The target is the protein component of ribonuclease P from Cytophagales, part of the enzyme that trims the 5′ leader from precursor tRNA. The site spans several β-strands, the loops beside them and parts of two helices.

Target sequence: MGTFTEHSAEEQPLSYRFPKEERLRSKKLIEQLFREGSSFNSYPLRFVALQVPGSAELPVQVLVSVSKRSFKKAVDRNRIKRQMREAYRLHKHTLSKANPEGGTWCIGILYIGKEKSPFNVISKKLNLGLERLLTK

The binder is a nanobody of 118 residues, starting from: EVQLVESGGGVVQPGGSLRLSCAASGFTISSYETAWYRQAAGIERELIASIAKGGTTNYVDSVKGRFTISRDNSENTMYLQMNSLRAEDTGLYYCARIDQLRIGYKYWGQGTLVTVSS

Here is the predicted structure of the unmutated complex.
Amino acid sequence: MGTFTEHSAEEQPLSYRFPKEERLRSKKLIEQLFREGSSFNSYPLRFVALQVPGSAELPVQVLVSVSKRSFKKAVDRNRIKRQMREAYRLHKHTLSKANPEGGTWCIGILYIGKEKSPFNVISKKLNLGLERLLTK
Amino acid sequence: EVQLVESGGGVVQPGGSLRLSCAASGFTISSYETAWYRQAAGIERELIASIAKGGTTNYVDSVKGRFTISRDNSENTMYLQMNSLRAEDTGLYYCARIDQLRIGYKYWGQGTLVTVSS
């Protein structure tokens, strides 16, 4: 089963990809997300979420962010972002169970840790955050 | 006990107007994101308009410029002013309180029917 994930299934690369359409890029929505969204921590990550009406066929849009205040070097921020995007790709199928009833669910995933973390920590805590958004 | 009660539905001709009301009890309406959904026959509910805790409004493209969501905090009531109604606006309209931290969890009203027919 897993051996054919990348080779045989139709649209299978898209299920593990983070395409442009799934990325939250609207300046207006990003500002609204941080102003009016609700949040929780899954240290070293913070999740912020907001649901809005949308005409897109994509029910979830995600922003990944690392603070310049916490990490001055762009190389460090880009490495952490890459780790977070990879973790998101691995766990995003959790969100496919969501049905925003024709709306768009905007999610911000912020790195709030003071130091770099190993990938396995980022991946675990990102998955726990996504799971919390779906429980209860 | 949280309750949402919709009213104001009816039959109108194309181009007409209606104002829907959503009376909230058991919570302060301005403390939560609240929204209007509509459901046409045989179709899943669609989120068409929302108003955030801070008052920011958002609309699906098909209703922008025609529908206005608002609330009156003294009456603990949310409204949907619907102008320039079209046949495709026919459906059951629900108000809801949205939980921003839990996908798919909402408190729903029972709905009010809007029929746009000539």

All structures and changes in binding here are computed, and none is measured. Numbering runs sequentially along each chain, not by an antibody scheme. Each mutant is built on the best design so far, the baseline, and compared with it.

## Mutant 1: Y59M and L101Y

Binder Tyr59 in CDR2 only grazes target Pro53, while Leu101 in CDR3 rests against target Ser38 and Ser39. Predicted outcome: much looser binding, so the baseline stays. The mutant cannot be placed on the target with confidence, leaving no contacts to explain the result. Tyrosine may be too bulky at 101, but the two mutations cannot be separated.

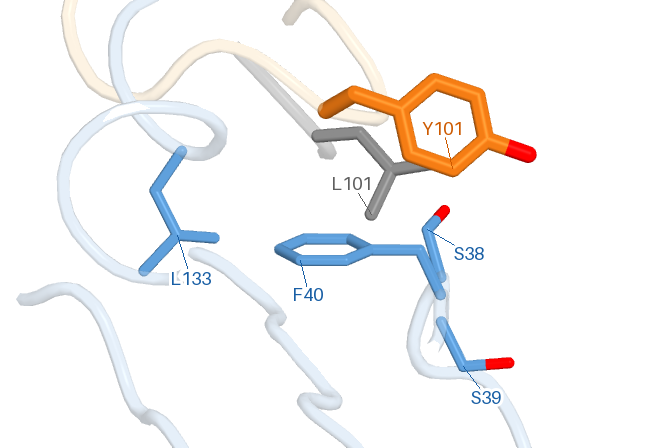
L101Y near target Ser38, Ser39, Phe40 and Leu133, with the old side chain gray, the new one orange and target residues blue. Here and below, any dashes link polar atoms that lie close in one sampled model; a bond that most other predictions lack is treated as absent in the text.

## Mutant 2: E33Q and Q100A

Binder Glu33 in CDR1 brushes target Leu50 and Gln51, and Gln100 in CDR3 hydrogen-bonds to target Ser38. This mutant shows improved predicted binding and becomes the baseline. Gln33 now bonds to the backbone of target Gln51, and Ala100 sits against target Ala49. An amide can donate a hydrogen bond where a carboxylate cannot, and alanine plausibly suits the nonpolar strand surface. Either could account for the gain.

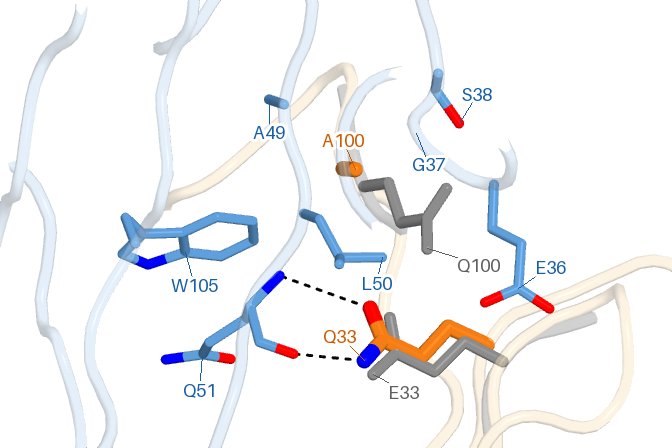
Q100A and E33Q beside target Ser38, Ala49, Leu50 and Gln51.

## Mutant 3: Q33I and K106R

Binder Gln33 bonds to the target's Gln51 backbone, and Lys106 in CDR3 forms a salt bridge with target Glu101. Introduce this pair and predicted binding falls steeply, so neither is kept. Ile33 cannot make the side-chain bond, and Arg106 trades the bridge for a bond to target Asn99. Elsewhere, binder Tyr37 loses its bond to target Gln51, and binder Gly54 and Gly55 lose theirs to target Glu36. The spread of losses suggests a shifted fit.

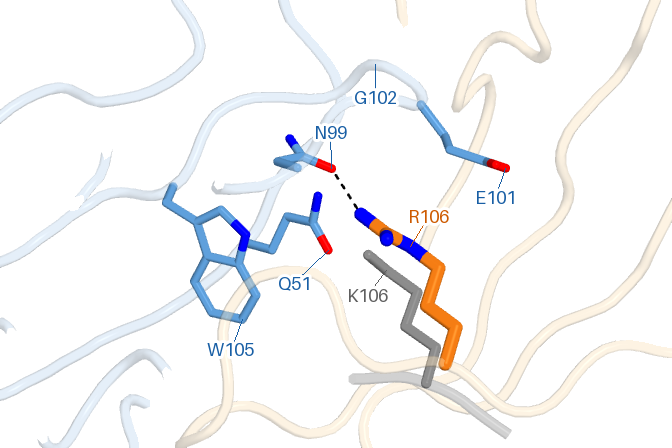
K106R among target Gln51, Asn99, Glu101 and Trp105.

## Mutant 4: K53E and T56I

In CDR2, Lys53 skims target Glu36, Gly37 and Ser38, while Thr56 touches target Gln32 and hydrogen-bonds to target Arg35 and Glu36. The pair is predicted to be strongly unfavorable and is dropped. Ile56 touches the same residues without bonding to them, and Glu53 brings negative charge toward target Glu36. Both probably suit this polar helix poorly.

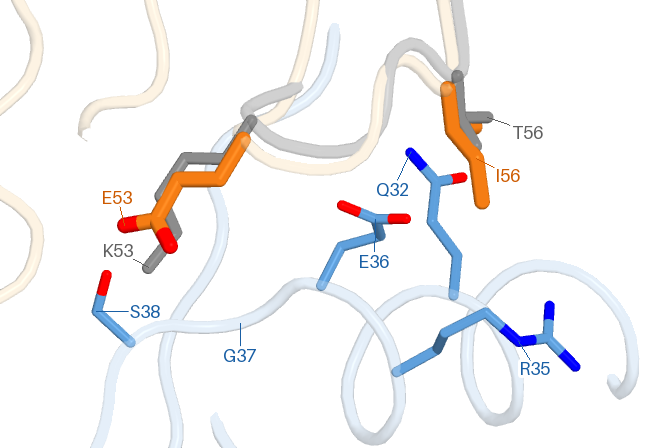
T56I and K53E beside target Gln32, Arg35 and Glu36.

## Mutant 5: G54N and D99N

The backbone of binder Gly54 bonds to target Glu36, and Asp99 in CDR3 hardly reaches target Trp105. Predicted outcome: looser than the baseline, which stands. Asn54 bonds to Glu36 through its side chain instead, but binder Gly55 loses its own bond there, and binder Thr56 loses one to target Arg35. The turn may need glycine's flexibility to present its backbone.

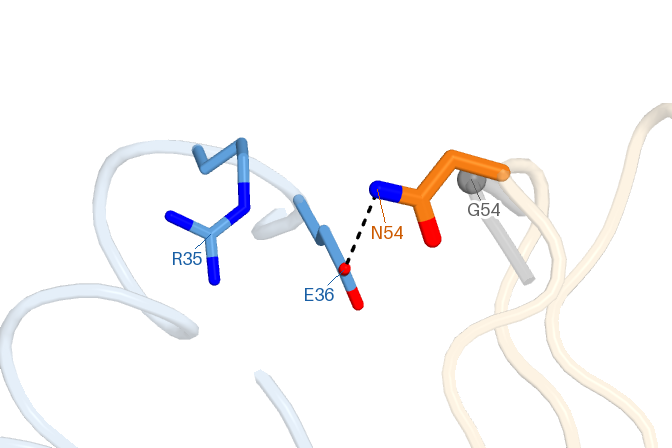
G54N next to target Arg35 and Glu36.

## Mutant 6: A52N and K106R

Ala52 in CDR2 leans on target Glu36, and binder Lys106 pairs with target Glu101. This mutant shows better computed binding, and both mutations carry forward. Asn52 hydrogen-bonds to target Gln32 and Glu36. Arg106 lies against target Glu101 and bonds to target Gln51 and the Pro100 backbone. Since K106R also appears in the much poorer mutant 3, the new bonds from Asn52 are a plausible source of the gain, though that mutation is not isolated.

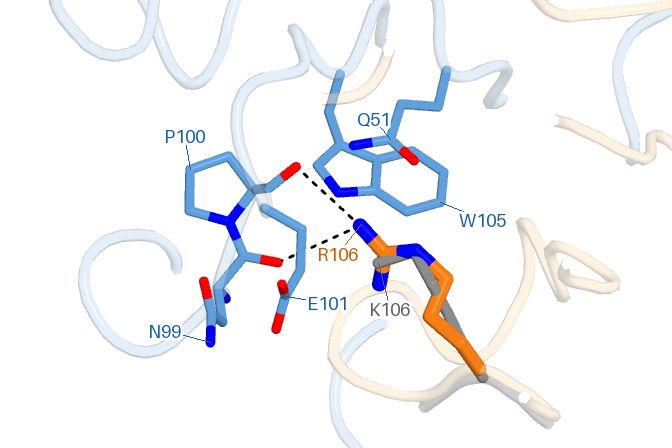
K106R with target Gln51, Pro100 and Glu101.

## Mutant 7: I103Y and Y105G

In CDR3, Ile103 nestles among target Ala98, Trp105, Leu133 and Leu134, its backbone bonded to that of Leu133. Binder Tyr105 has no lasting target contact. Make both mutations and predicted binding improves, giving a new baseline. Tyr103 keeps the backbone bond and also reaches target Asn99. Binder Ala100 gains contact with target Leu50 and a backbone bond to target Trp105, although two framework contacts with target Gln51 go. The larger ring may fill the site better, or glycine may let the loop settle.

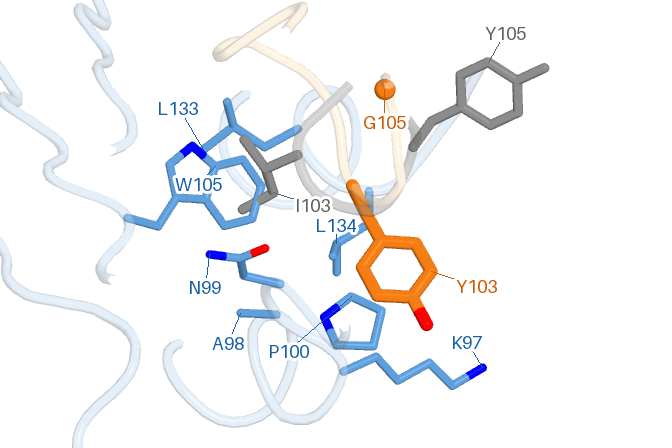
I103Y and Y105G with target Ala98, Asn99, Trp105 and Leu134.

## Mutant 8: Y59F and L101V

Binder Tyr59 remains at the edge of target Pro53, and binder Leu101 now spans target Ser38, Ser39 and Phe40. The pair is unfavorable for predicted binding and is set aside. Phe59 stays peripheral, but Val101 reaches only Phe40, and binder Ala100 loses its newly gained contacts. Valine is probably too short to cover this strand.

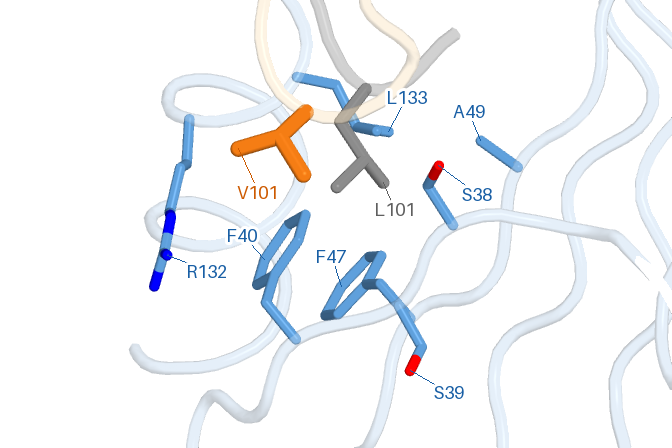
L101V beside target Ser38, Ser39 and Phe40.

## Mutant 9: G55H and R102L

Binder Gly55 bonds through its backbone to target Glu36, and Arg102 in CDR3 lies along target Lys136. Predicted outcome: looser binding, with the baseline retained. His55 loses the bond. Leu102 finds new partners in target Trp105 and Leu133, but binder Ala100 loses its hold on target Ala49, Leu50 and Trp105. The new contacts seem not to repay the disruption of both loops.

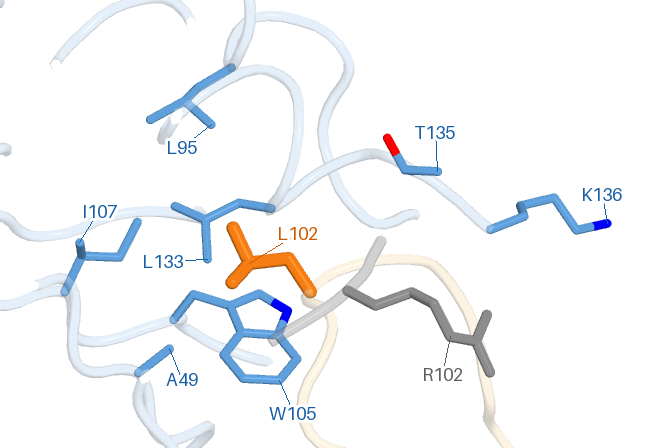
R102L among target Trp105, Leu133 and Lys136.

## Mutant 10: Y59V and R106N

Binder Tyr59 grazes target Pro53, while binder Arg106 bonds to target Gln51 and touches target Glu101. This mutant shows essentially unchanged predicted binding and is not adopted. Val59 is still marginal, and Asn106 keeps only a faint contact with Glu101. Arginine's contacts thus appear dispensable, unless the two mutations offset each other.

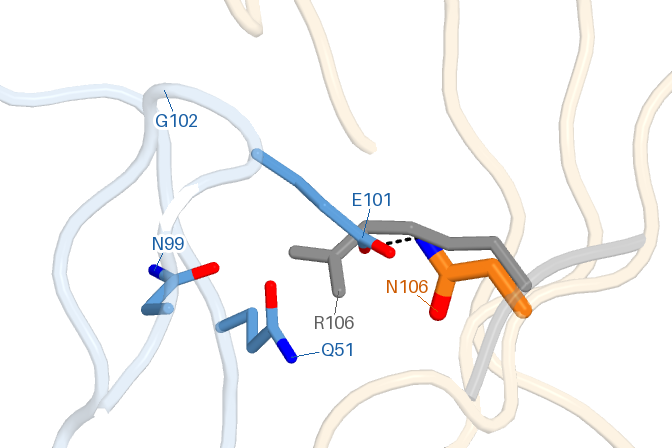
R106N near target Gln51, Asn99 and Glu101.

## Mutant 11: N52F and G54S

Binder Asn52 bonds to target Gln32 and Glu36, and the binder's Gly54 backbone also engages Glu36. Introduce these mutations and computed binding declines, so the baseline holds. Phe52 touches target Glu36 and Leu50 without hydrogen bonds. Ser54 bonds to Glu36, but binder Gly55 no longer does. Bulk seems a poor substitute for this polar network.

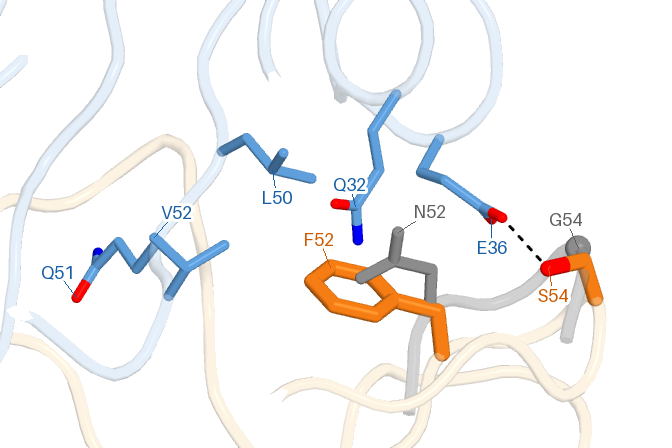
N52F and G54S beside target Gln32, Glu36 and Leu50.

## Mutant 12: Y59R and D99T

Binder Tyr59 and Asp99 make only glancing contact, with target Pro53 and Gln51 respectively. The pair is highly unfavorable for modelled binding and is discarded. Arg59 stays peripheral and Thr99 just reaches target Lys136, so their own contacts do not explain the drop. Binder Ala100, however, loses target Ala49, Leu50 and Trp105, hinting that Asp99 helps shape CDR3.

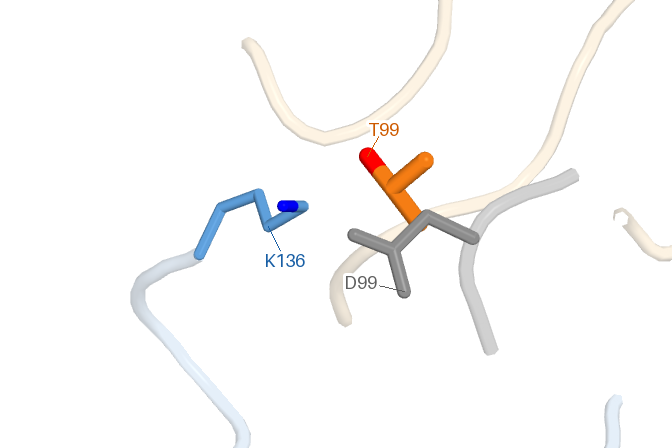
D99T near target Lys136.

## Mutant 13: K53T and I98H

Binder Lys53 lightly touches target Glu36 through Ser38, and Ile98 in CDR3 rests on target Gln51. Predicted outcome: far looser than the baseline, so neither carries forward. No reliable arrangement of the complex emerges, leaving the cause open. Both mutants that replace Lys53 fare very poorly, so its charge may help near Glu36, but each has a second mutation.

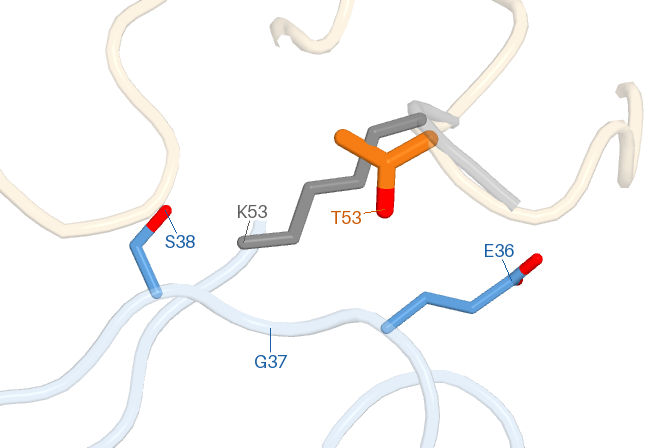
K53T, overlaid on the baseline's pose, near target Glu36, Gly37 and Ser38.

## Mutant 14: N52D and R106K

Binder Asn52 bridges target Gln32 and Glu36, and binder Arg106 contacts target Gln51 and Glu101. This mutant shows reduced predicted binding and is not kept. Lys106 preserves both contacts and adds a salt bridge. Asp52 keeps the bond to Gln32 but puts its negative charge beside Glu36, which loses its bonds to binder positions 52 and 55. Repulsion is the likely cause.

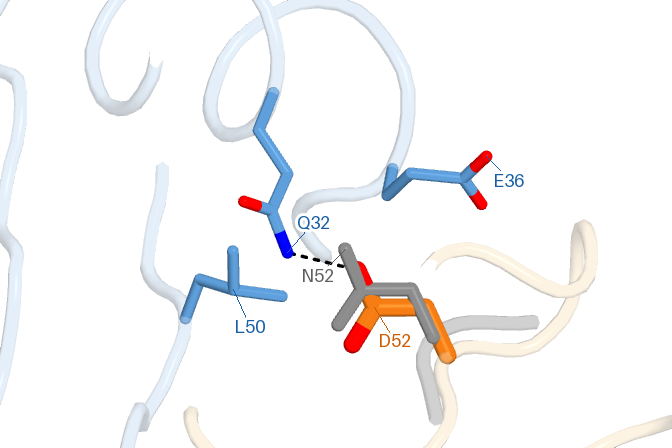
N52D beside target Gln32, Glu36 and Leu50.

## Mutant 15: I98M and Y103M

Binder Ile98 touches target Gln51, and binder Tyr103 lies among target Ala98, Asn99, Trp105 and Leu134. Put methionine at both positions and expected binding weakens, leaving the baseline in place. Met98 still meets Gln51. Met103 keeps the backbone bond to target Leu133 but gives up Asn99 and Leu134, and binder Ala100 again loses its contacts. Flexible side chains may brace CDR3 less well.

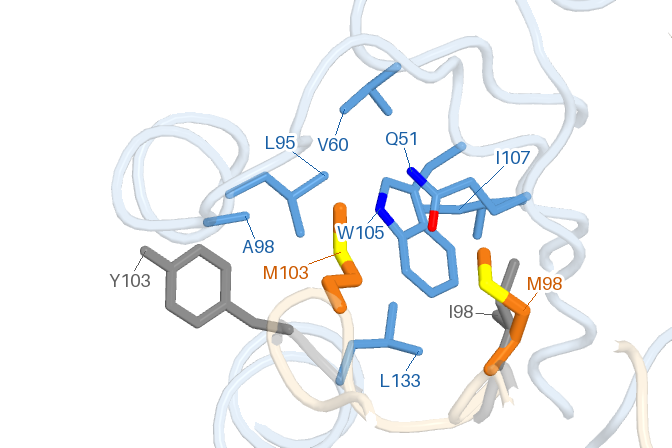
Y103M and I98M with target Gln51, Ala98, Trp105 and Leu133.

## The resulting design

The best design is mutant 7, carrying E33Q, A52N, Q100A, I103Y, Y105G and K106R. It is predicted to bind far better than the start, with moderate confidence in the modelled interface.

Final sequence: EVQLVESGGGVVQPGGSLRLSCAASGFTISSYQTAWYRQAAGIERELIASINKGGTTNYVDSVKGRFTISRDNSENTMYLQMNSLRAEDTGLYYCARIDALRYGGRYWGQGTLVTVSS

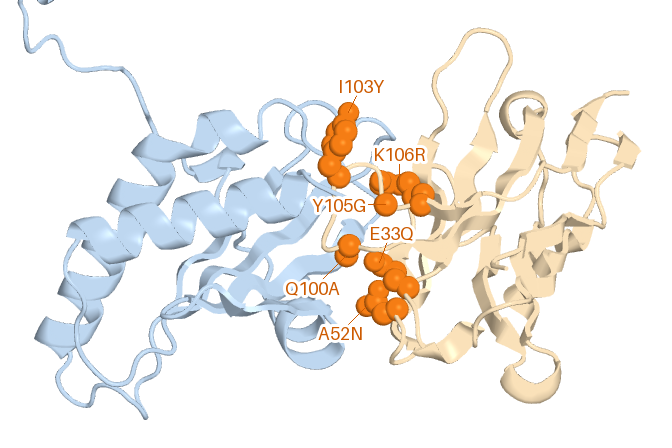
The whole complex, with the target pale blue, the binder pale orange and side chains changed from the start as orange spheres.

## What this target wants

Because mutations come in pairs, preferences at single positions are inferences. Against target Gln32 and Glu36, the predictions favor a compact, polar CDR2: a neutral amide at 52, glycines at 54 and 55 for backbone bonds, and a hydroxyl at 56. In CDR1 they favor a hydrogen-bond donor at 33, facing the target's Gln51 backbone.

In CDR3 they favor close shape matching: a small Ala100 against target Ala49 and Leu50, a leucine at 101 spanning target Ser38 to Phe40, and an aromatic 103 beside target Trp105, accompanied by glycine at binder position 105. Binder positions 59 and 106 appear more tolerant.

The predictions argue against acidic side chains near target Glu36 and against nonpolar replacements at binder positions 33, 52 and 56. They also counsel caution in replacing binder Lys53 or Asp99, despite their sparse contacts, and in any change that unseats binder Ala100, a recurring feature of mutants with weaker predicted binding.